The target is a YdhG-like domain-containing protein from Cytophagia.

Target sequence: MVEYADADDFLASQTPEIRQLLSYVRQLVMVAHPKMRERFMYNNTLFFMCLDYVCYFGKIQKTKGVEIAFVKGFLLKDEAGVLESKGRKIIRGMTFQNLKDFQAREEAFLEVLQEAILLNETQPQKTFAKIMFERRKK

Starting nanobody, numbered sequentially along the chain: QLQLVESGGGLVQAGGSMRLSCAASGTIENKVLGWHRQAPGKQRELVAKILGDITFYDDSVKGRFTISRDNTKNTVYLQMNSLKVEDTAVYYCAALRLMGRLRWYWGQGTQVTVSS

Modelled complex:
Amino acid sequence: MVEYADADDFLASQTPEIRQLLSYVRQLVMVAHPKMRERFMYNNTLFFMCLDYVCYFGKIQKTKGVEIAFVKGFLLKDEAGVLESKGRKIIRGMTFQNLKDFQAREEAFLEVLQEAILLNETQPQKTFAKIMFERRKK
Amino acid sequence: QLQLVESGGGLVQAGGSMRLSCAASGTIENKVLGWHRQAPGKQRELVAKILGDITFYDDSVKGRFTISRDNTKNTVYLQMNSLKVEDTAVYYCAALRLMGRLRWYWGQGTQVTVSS
């Protein structure tokens, strides 16, 4: 299978439209908090962490776009109602076809992102690892 | 409180060029920076924005306008080439603070008038 050395190589491998979208969102998330860190992991998945996991670049589909998924999405109030479960119990996401689509909903995305960061800051015991462990037990 | 001050507007003939500047009272790093415009009787619209080195343009100005920034001078620029009468508007410099609560900062605007 294709192995990418890091996030830069992974993004460079995408179509120009997807690369532009991912590059913008990557930088936007990284500057949203001084403690934000990125981690490029197995299966070419770019996670963002601020005290704990926050979100990641999910499934990339040429015709449907890119999901940006929040690992603790079920705990977010999401007052604007923009997160999609897609049948998942924990993770919620927003799907963007391209950069123009993202820009149309950028402020809604940023509000969810800030809520996710605040969740990690105010409820540090609700780690993603603990949530996943408790769900597997039942 | 971040303050933004635009300069460089004025009267220009169609086909001409003009460069707008926006001086910020503090750092412009870690902010989405942009130019918006408002023509008489119309809603304010995004013209261009920049985050780090990544730029985006409205389709109506793509290829004619260039946004840039100088972090050492805390200044944002808009180079406007091949100007058309429909580019006539008040141009506003804008910054979006991303850290913590989202907050927009706006300049007072500078008039650009393109004559035929």
């Amino acid at each position: 299978m294709v192995e990418y050395a890091d996030a830069d190589d992974f993004l460079a491998s995408q179509t120009p439209e997807i690369r532009q979208l991912l590059s913008y969102v990557r930088q936007l998330v990284m500057v949203a908090h001084p403690k934000m860190r990125e981690r490029f992991m197995y299966n070419n998945t770019l996670f963002f962490m601020c005290l704990d996991y926050v979100c990641y670049f999910g499934k990339i589909q040429k015709t449907k776009g890119v999901e940006i998924a929040f690992v603790k999405g079920f705990l977010l109030k999401d007052e604007a109602g923009v997160l999609e479960s897609k049948g998942r119990k924990i993770i919620r996401g927003m799907t963007f076809q391209n950069l123009k689509d993202f820009q149309a909903r950028e402020e809604a995305f940023l509000e969810v992102l800030q809520e996710a960061i605040l969740l990690n800051e105010t409820q540090p015991q609700k780690t993603f690892a603990k949530i996943m462990f408790e769900r597997r037990k039942k | 409180q971040l303050q933004l001050v635009e300069s460089g507007g004025g009267l220009v003939q169609a086909g001409g060029s003009m460069r707008l500047s926006c001086a910020a009272s503090g750092t412009i790093e870690n902010k989405v920076l942009g130019w918006h415009r408002q023509a008489p009787g119309k809603q304010r619209e995004l013209v261009a924005k920049i985050l780090g080195d990544i730029t985006f343009y409205d389709d109506s100005v793509k290829g004619r306008f260039t946004i840039s920034r100088d972090n050492t001078k805390n200044t944002v620029y808009l180079q406007m080439n091949s100007l058309k009468v429909e580019d006539t508007a008040v141009y506003y410099c804008a910054a979006l603070r991303l850290m913590g609560r989202l907050r927009w900062y706006w300049g007072q605007g500078t008039q650009v008038t393109v004559s035929s």

All structures and outcomes here are computed rather than measured, and real binding may differ.

## Candidate 1: K49→T and M99→F

The binder's K49, in CDR2, lies against target Q103 and forms a salt bridge with E106, while its M99, in CDR3, touches target P34. With K49→T and M99→F, the candidate scores far below the parent sequence, which is retained. No reliable pose is predicted. Loss of the charge pair is a plausible cause, but the two changes cannot be separated here.

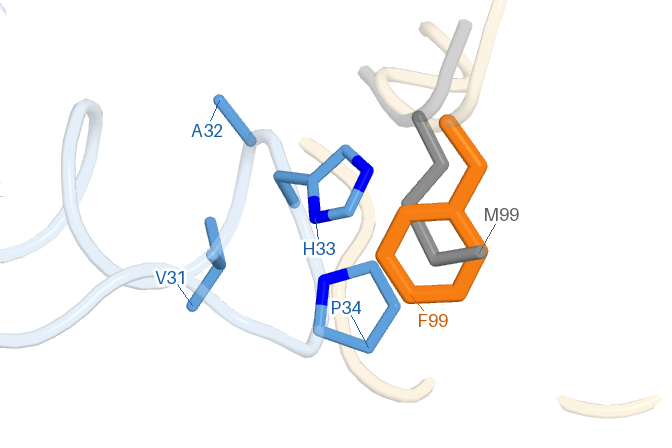
M99→F beside target V31, A32, H33 and P34, with the old side chain gray, the new one orange and target residues blue. Only one of the repeated predictions is pictured each time, with dashes for its possible hydrogen bonds; the text goes by what most predictions agree on, which may be fewer bonds.

## Candidate 2: K49→M and G52→S

K49→M replaces the lysine that meets target Q103 and E106, and G52→S replaces a glycine that grazes target Q27. The calculation strongly disfavors the pair and cannot place the binder with confidence. Methionine keeps much of lysine's length without its charge, suggesting that the charge matters, although the serine may also contribute.

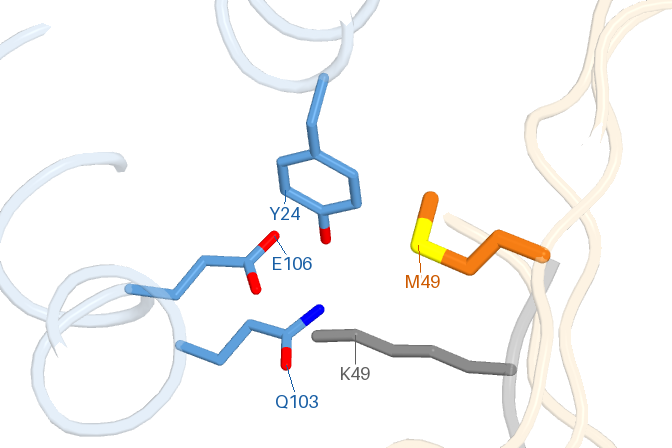
K49→M among target Y24, Q103 and E106.

## Candidate 3: W104→T

In CDR3, W104→T removes an indole ring that hydrogen-bonds to target E107. The candidate scores about level with the parent sequence and is not carried forward. Threonine makes no lasting target contact, so the ring and its hydrogen bond appear dispensable.

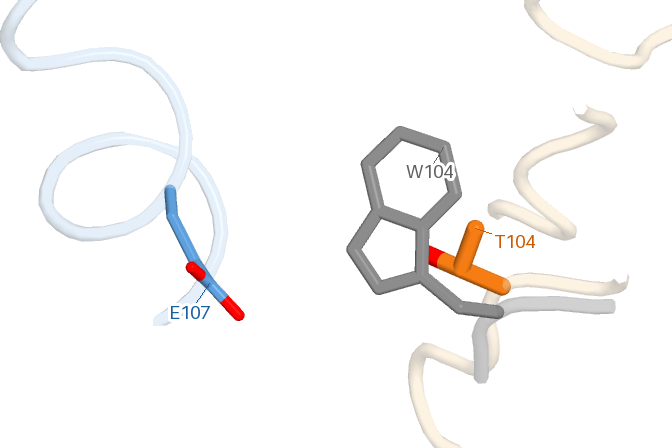
W104→T near target E107.

## Candidate 4: M99→F and R103→Q

M99→F alters the residue resting on target P34, and R103→Q alters one with no consistent target contact. This candidate is favored and becomes the parent sequence. F99 lies against both H33 and P34 in a target loop, while the binder's Q103 finds no stable partner. A flat ring may cover that loop better than flexible methionine, though neither change is tested alone.

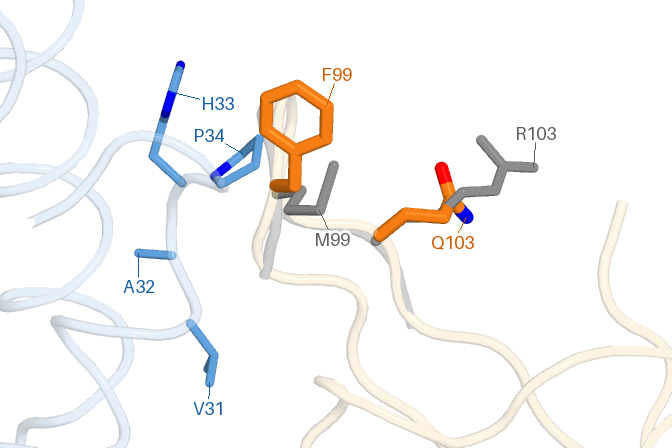
M99→F and R103→Q, with target V31, A32, H33 and P34.

## Candidate 5: L98→E

The binder's L98 sits against target L28 and L110, and its backbone hydrogen-bonds to target Q114. L98→E scores far below the parent sequence, with no dependable pose. A carboxylate between two leucines would probably give up water without gaining a compensating partner.

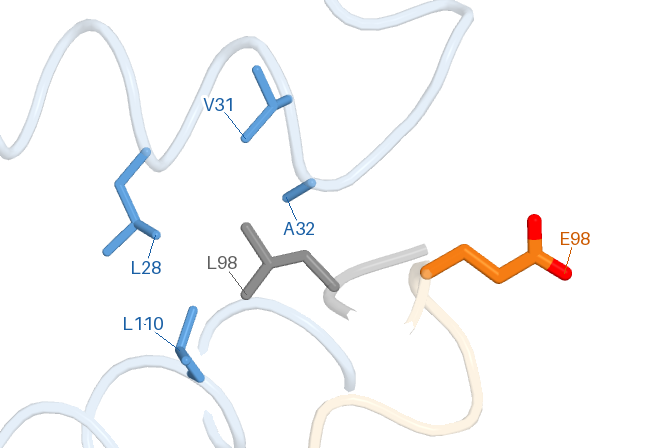
L98→E among target L28, V31, A32 and L110.

## Candidate 6: F99→Y and L102→I

F99→Y adds a hydroxyl to the ring on target H33 and P34, and L102→I reshapes a side chain touching target L110, E111 and Q114. Together they are disfavored. Tyrosine keeps both loop contacts, but isoleucine no longer reaches E111. Either the earlier branching of isoleucine or the added polarity of tyrosine could be responsible.

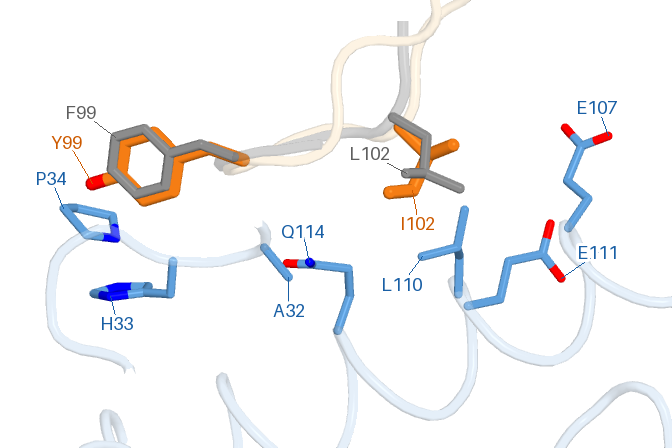
F99→Y and L102→I, with target residues including H33, P34, L110, E111 and Q114.

## Candidate 7: F99→L

F99→L exchanges the ring against target H33 and P34 for an aliphatic group. The result falls below the parent sequence. Leucine touches the same two residues, so the contacts alone do not explain the difference. Phenylalanine's broader face may fit the histidine and proline rings more closely.

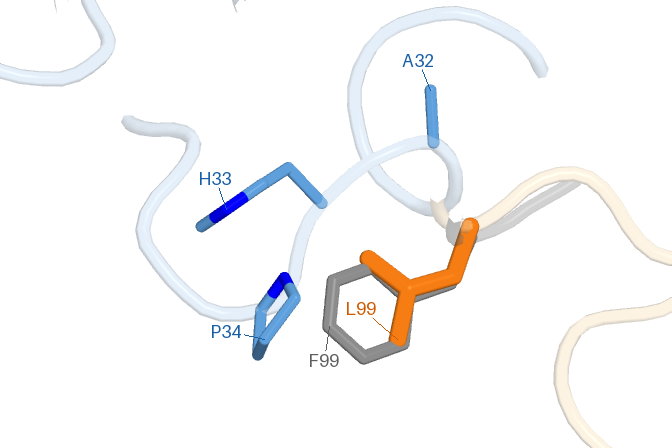
F99→L beside target A32, H33 and P34.

## Candidate 8: L51→I and I54→T

L51→I and I54→T alter CDR2 where it meets a target helix: L51 touches that helix at Y24, Q27 and L28, and I54 at S23 and Y24. The calculation disfavors the combination. I51 trades target L28 for V31, while T54 keeps both neighbors. Elsewhere, binder L46 gains target Q103 and binder L98 gains V31 and A32, but binder N30 leaves V31 and K49 loses its hydrogen bond to target Q103. The binder seems to settle differently, for which either change could account.

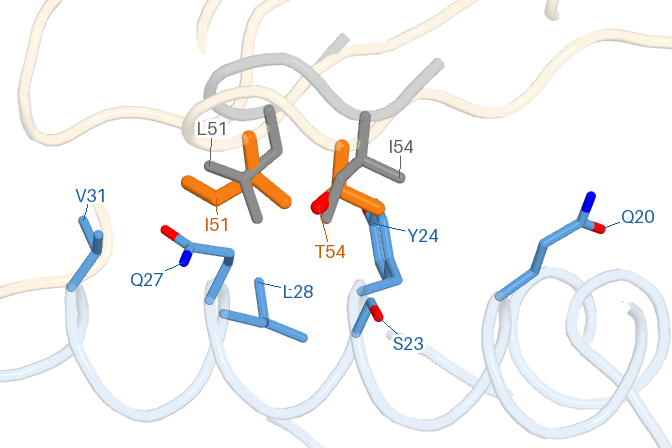
L51→I and I54→T, with target Q20, S23, Y24, Q27, L28 and V31.

## Candidate 9: L102→I and W104→N

L102→I changes the residue against target L110, E111 and Q114, and W104→N replaces a ring that touches and hydrogen-bonds to target E107. This candidate is strongly disfavored. N104 keeps a hydrogen bond to E107, but I102 loses E111. Also lost are binder N30's contact with target V31, K49's hydrogen bond to target Q103 and D59's salt bridge with target K100. Isoleucine at 102 now appears in two disfavored candidates, which casts suspicion on it without isolating it.

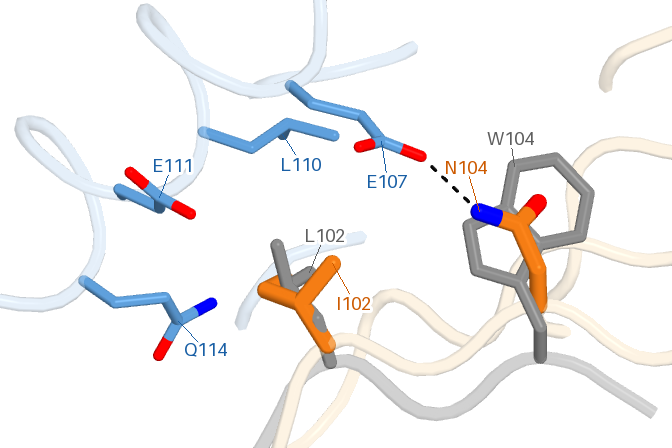
L102→I and W104→N, with target E107, L110, E111 and Q114.

## Candidate 10: W104→R

W104→R puts a positive charge in place of the indole that meets target E107. It scores above the parent sequence and is carried forward. Arginine holds no persistent target contact in this model, so no direct interaction explains the gain. Longer-range attraction to the target's acidic E106, E107 and E111 is one possibility.

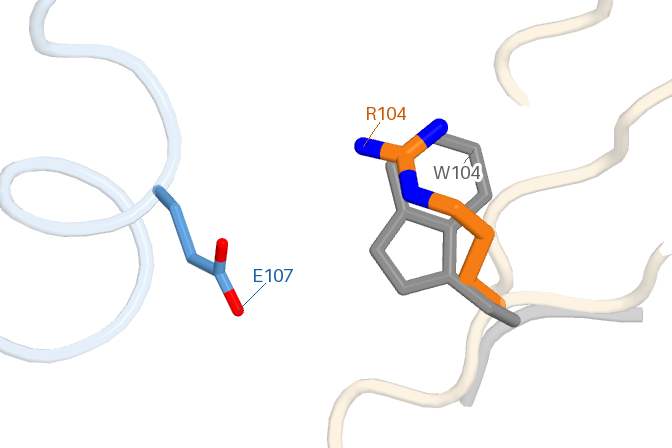
W104→R near target E107.

## Candidate 11: N30→I

In CDR1, N30→I replaces a small polar residue resting on target V31. The calculation places it far below the parent sequence. Although more hydrophobic, isoleucine makes no stable target contact, and binder K31 meets V31 instead. Binder D59 loses its salt bridge with target K100, and L102 separates from target Q114. Asparagine may support a loop shape that a β-branched residue disturbs.

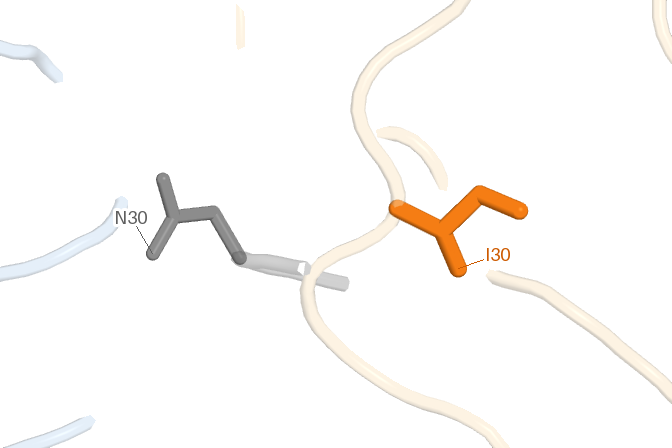
N30→I, with the old binder laid onto the new pose and no target residue close enough to draw.

## Candidate 12: K49→S and R101→N

K49→S removes the side chain that hydrogen-bonds to target Q103 and pairs with E106, while R101→N changes one with no regular target partner. The pair is heavily disfavored, and the binder's placement becomes uncertain. Serine is short and uncharged, so it probably cannot stand in for lysine. Every candidate lacking K49 fares this way, though each carries a second change.

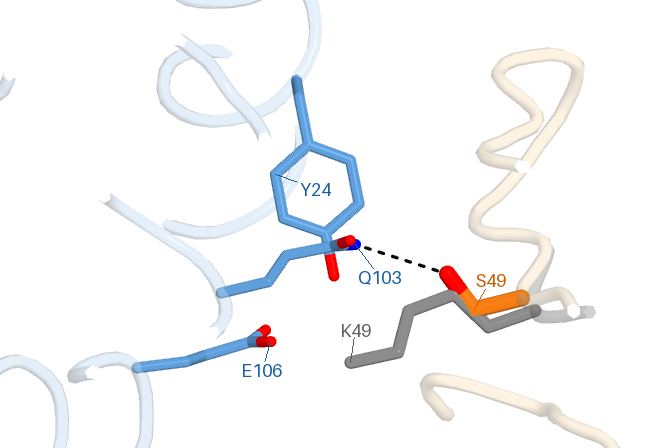
K49→S among target Y24, Q103 and E106.

## Candidate 13: G100→P

G100→P changes a CDR3 glycine that only brushes target Q114. The calculation favors it, and it joins the parent sequence. Proline touches Q114 just as lightly, so the benefit may be conformational: its ring restricts the backbone and could steady the neighboring L98, F99 and L102.

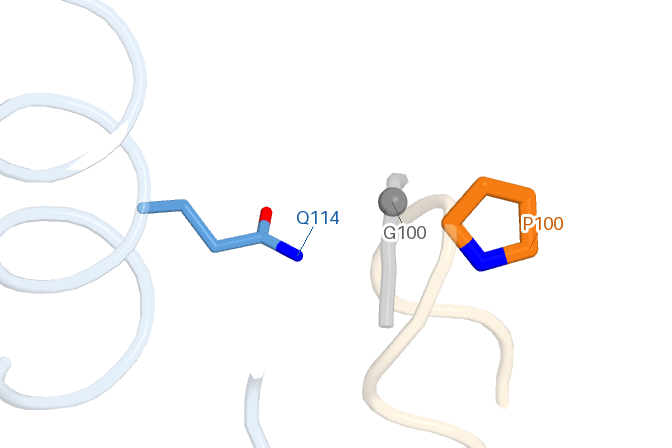
G100→P near target Q114.

## Candidate 14: L96→G

L96→G removes a CDR3 side chain in marginal contact with target L110. The candidate scores far below the parent sequence and yields no trustworthy pose. So slight a contact hardly explains this. Leucine may instead brace the loop from within, where glycine would leave a gap and add flexibility.

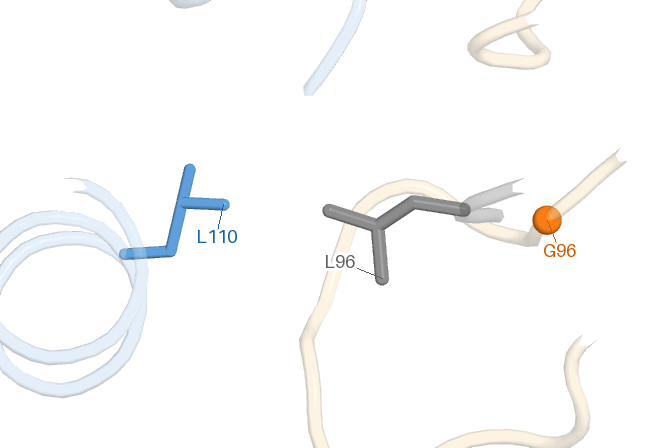
L96→G near target L110.

## Candidate 15: R104→N

In the current parent sequence, R104 forms a salt bridge with target E107. R104→N scores about the same, and arginine is retained. Asparagine scarcely reaches E107, which suggests that neither the salt bridge nor the positive charge is essential here.

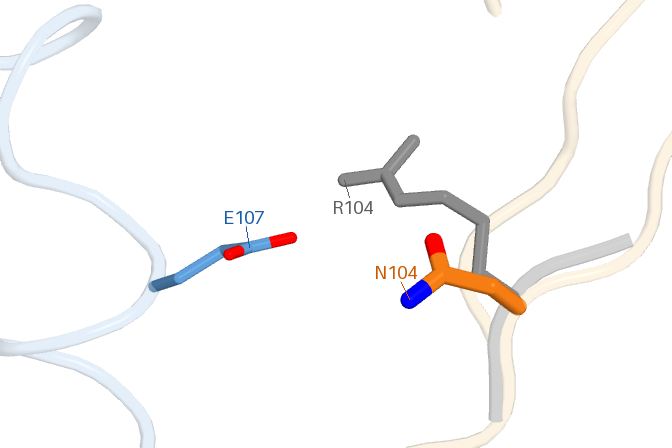
R104→N near target E107.

## What the predictions favor

The best design is candidate 13, which carries M99→F, G100→P, R103→Q and W104→R. It scores far above the starting nanobody, and its interface is predicted with confidence.

Final sequence: QLQLVESGGGLVQAGGSMRLSCAASGTIENKVLGWHRQAPGKQRELVAKILGDITFYDDSVKGRFTISRDNTKNTVYLQMNSLKVEDTAVYYCAALRLFPRLQRYWGQGTQVTVSS

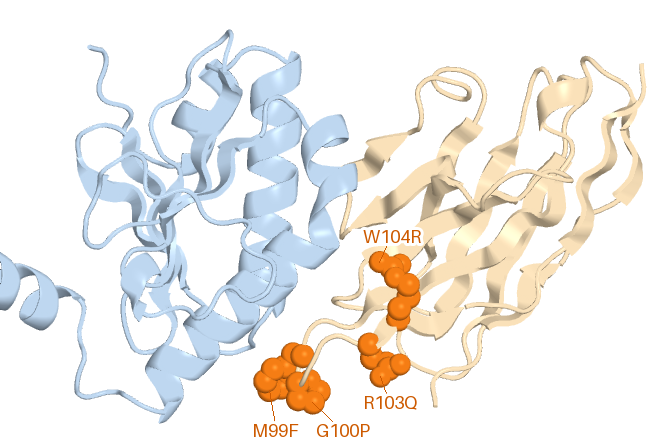
The final complex, with the target pale blue, the binder pale orange and side chains that differ from the start as orange spheres.

The predictions favor a binder that lays nonpolar side chains along the target's helices. In CDR2, L51 and I54 together cover target S23, Y24, Q27 and L28, and F56 rests on target L99, K100 and Q103. In CDR3, L98 meets target L28, A32 and L110, and L102 meets target L110, E111 and Q114. At the target's H33 and P34 loop, binder position 99 does better with phenylalanine than with leucine.

Complementary charges accompany this packing, with binder K49 paired to target E106 and binder D59 to target K100. Residues that may shape the binder's loops also count, with asparagine favored at 30, leucine at 96 and proline at 100. Position 104 is more tolerant, although arginine scores above tryptophan.

The calculation argues against a negative charge at 98, glycine at 96 and isoleucine at 30. On the less direct evidence of paired changes, it also argues against removing the lysine at 49 or replacing the leucines at 51 and 102 with isoleucine.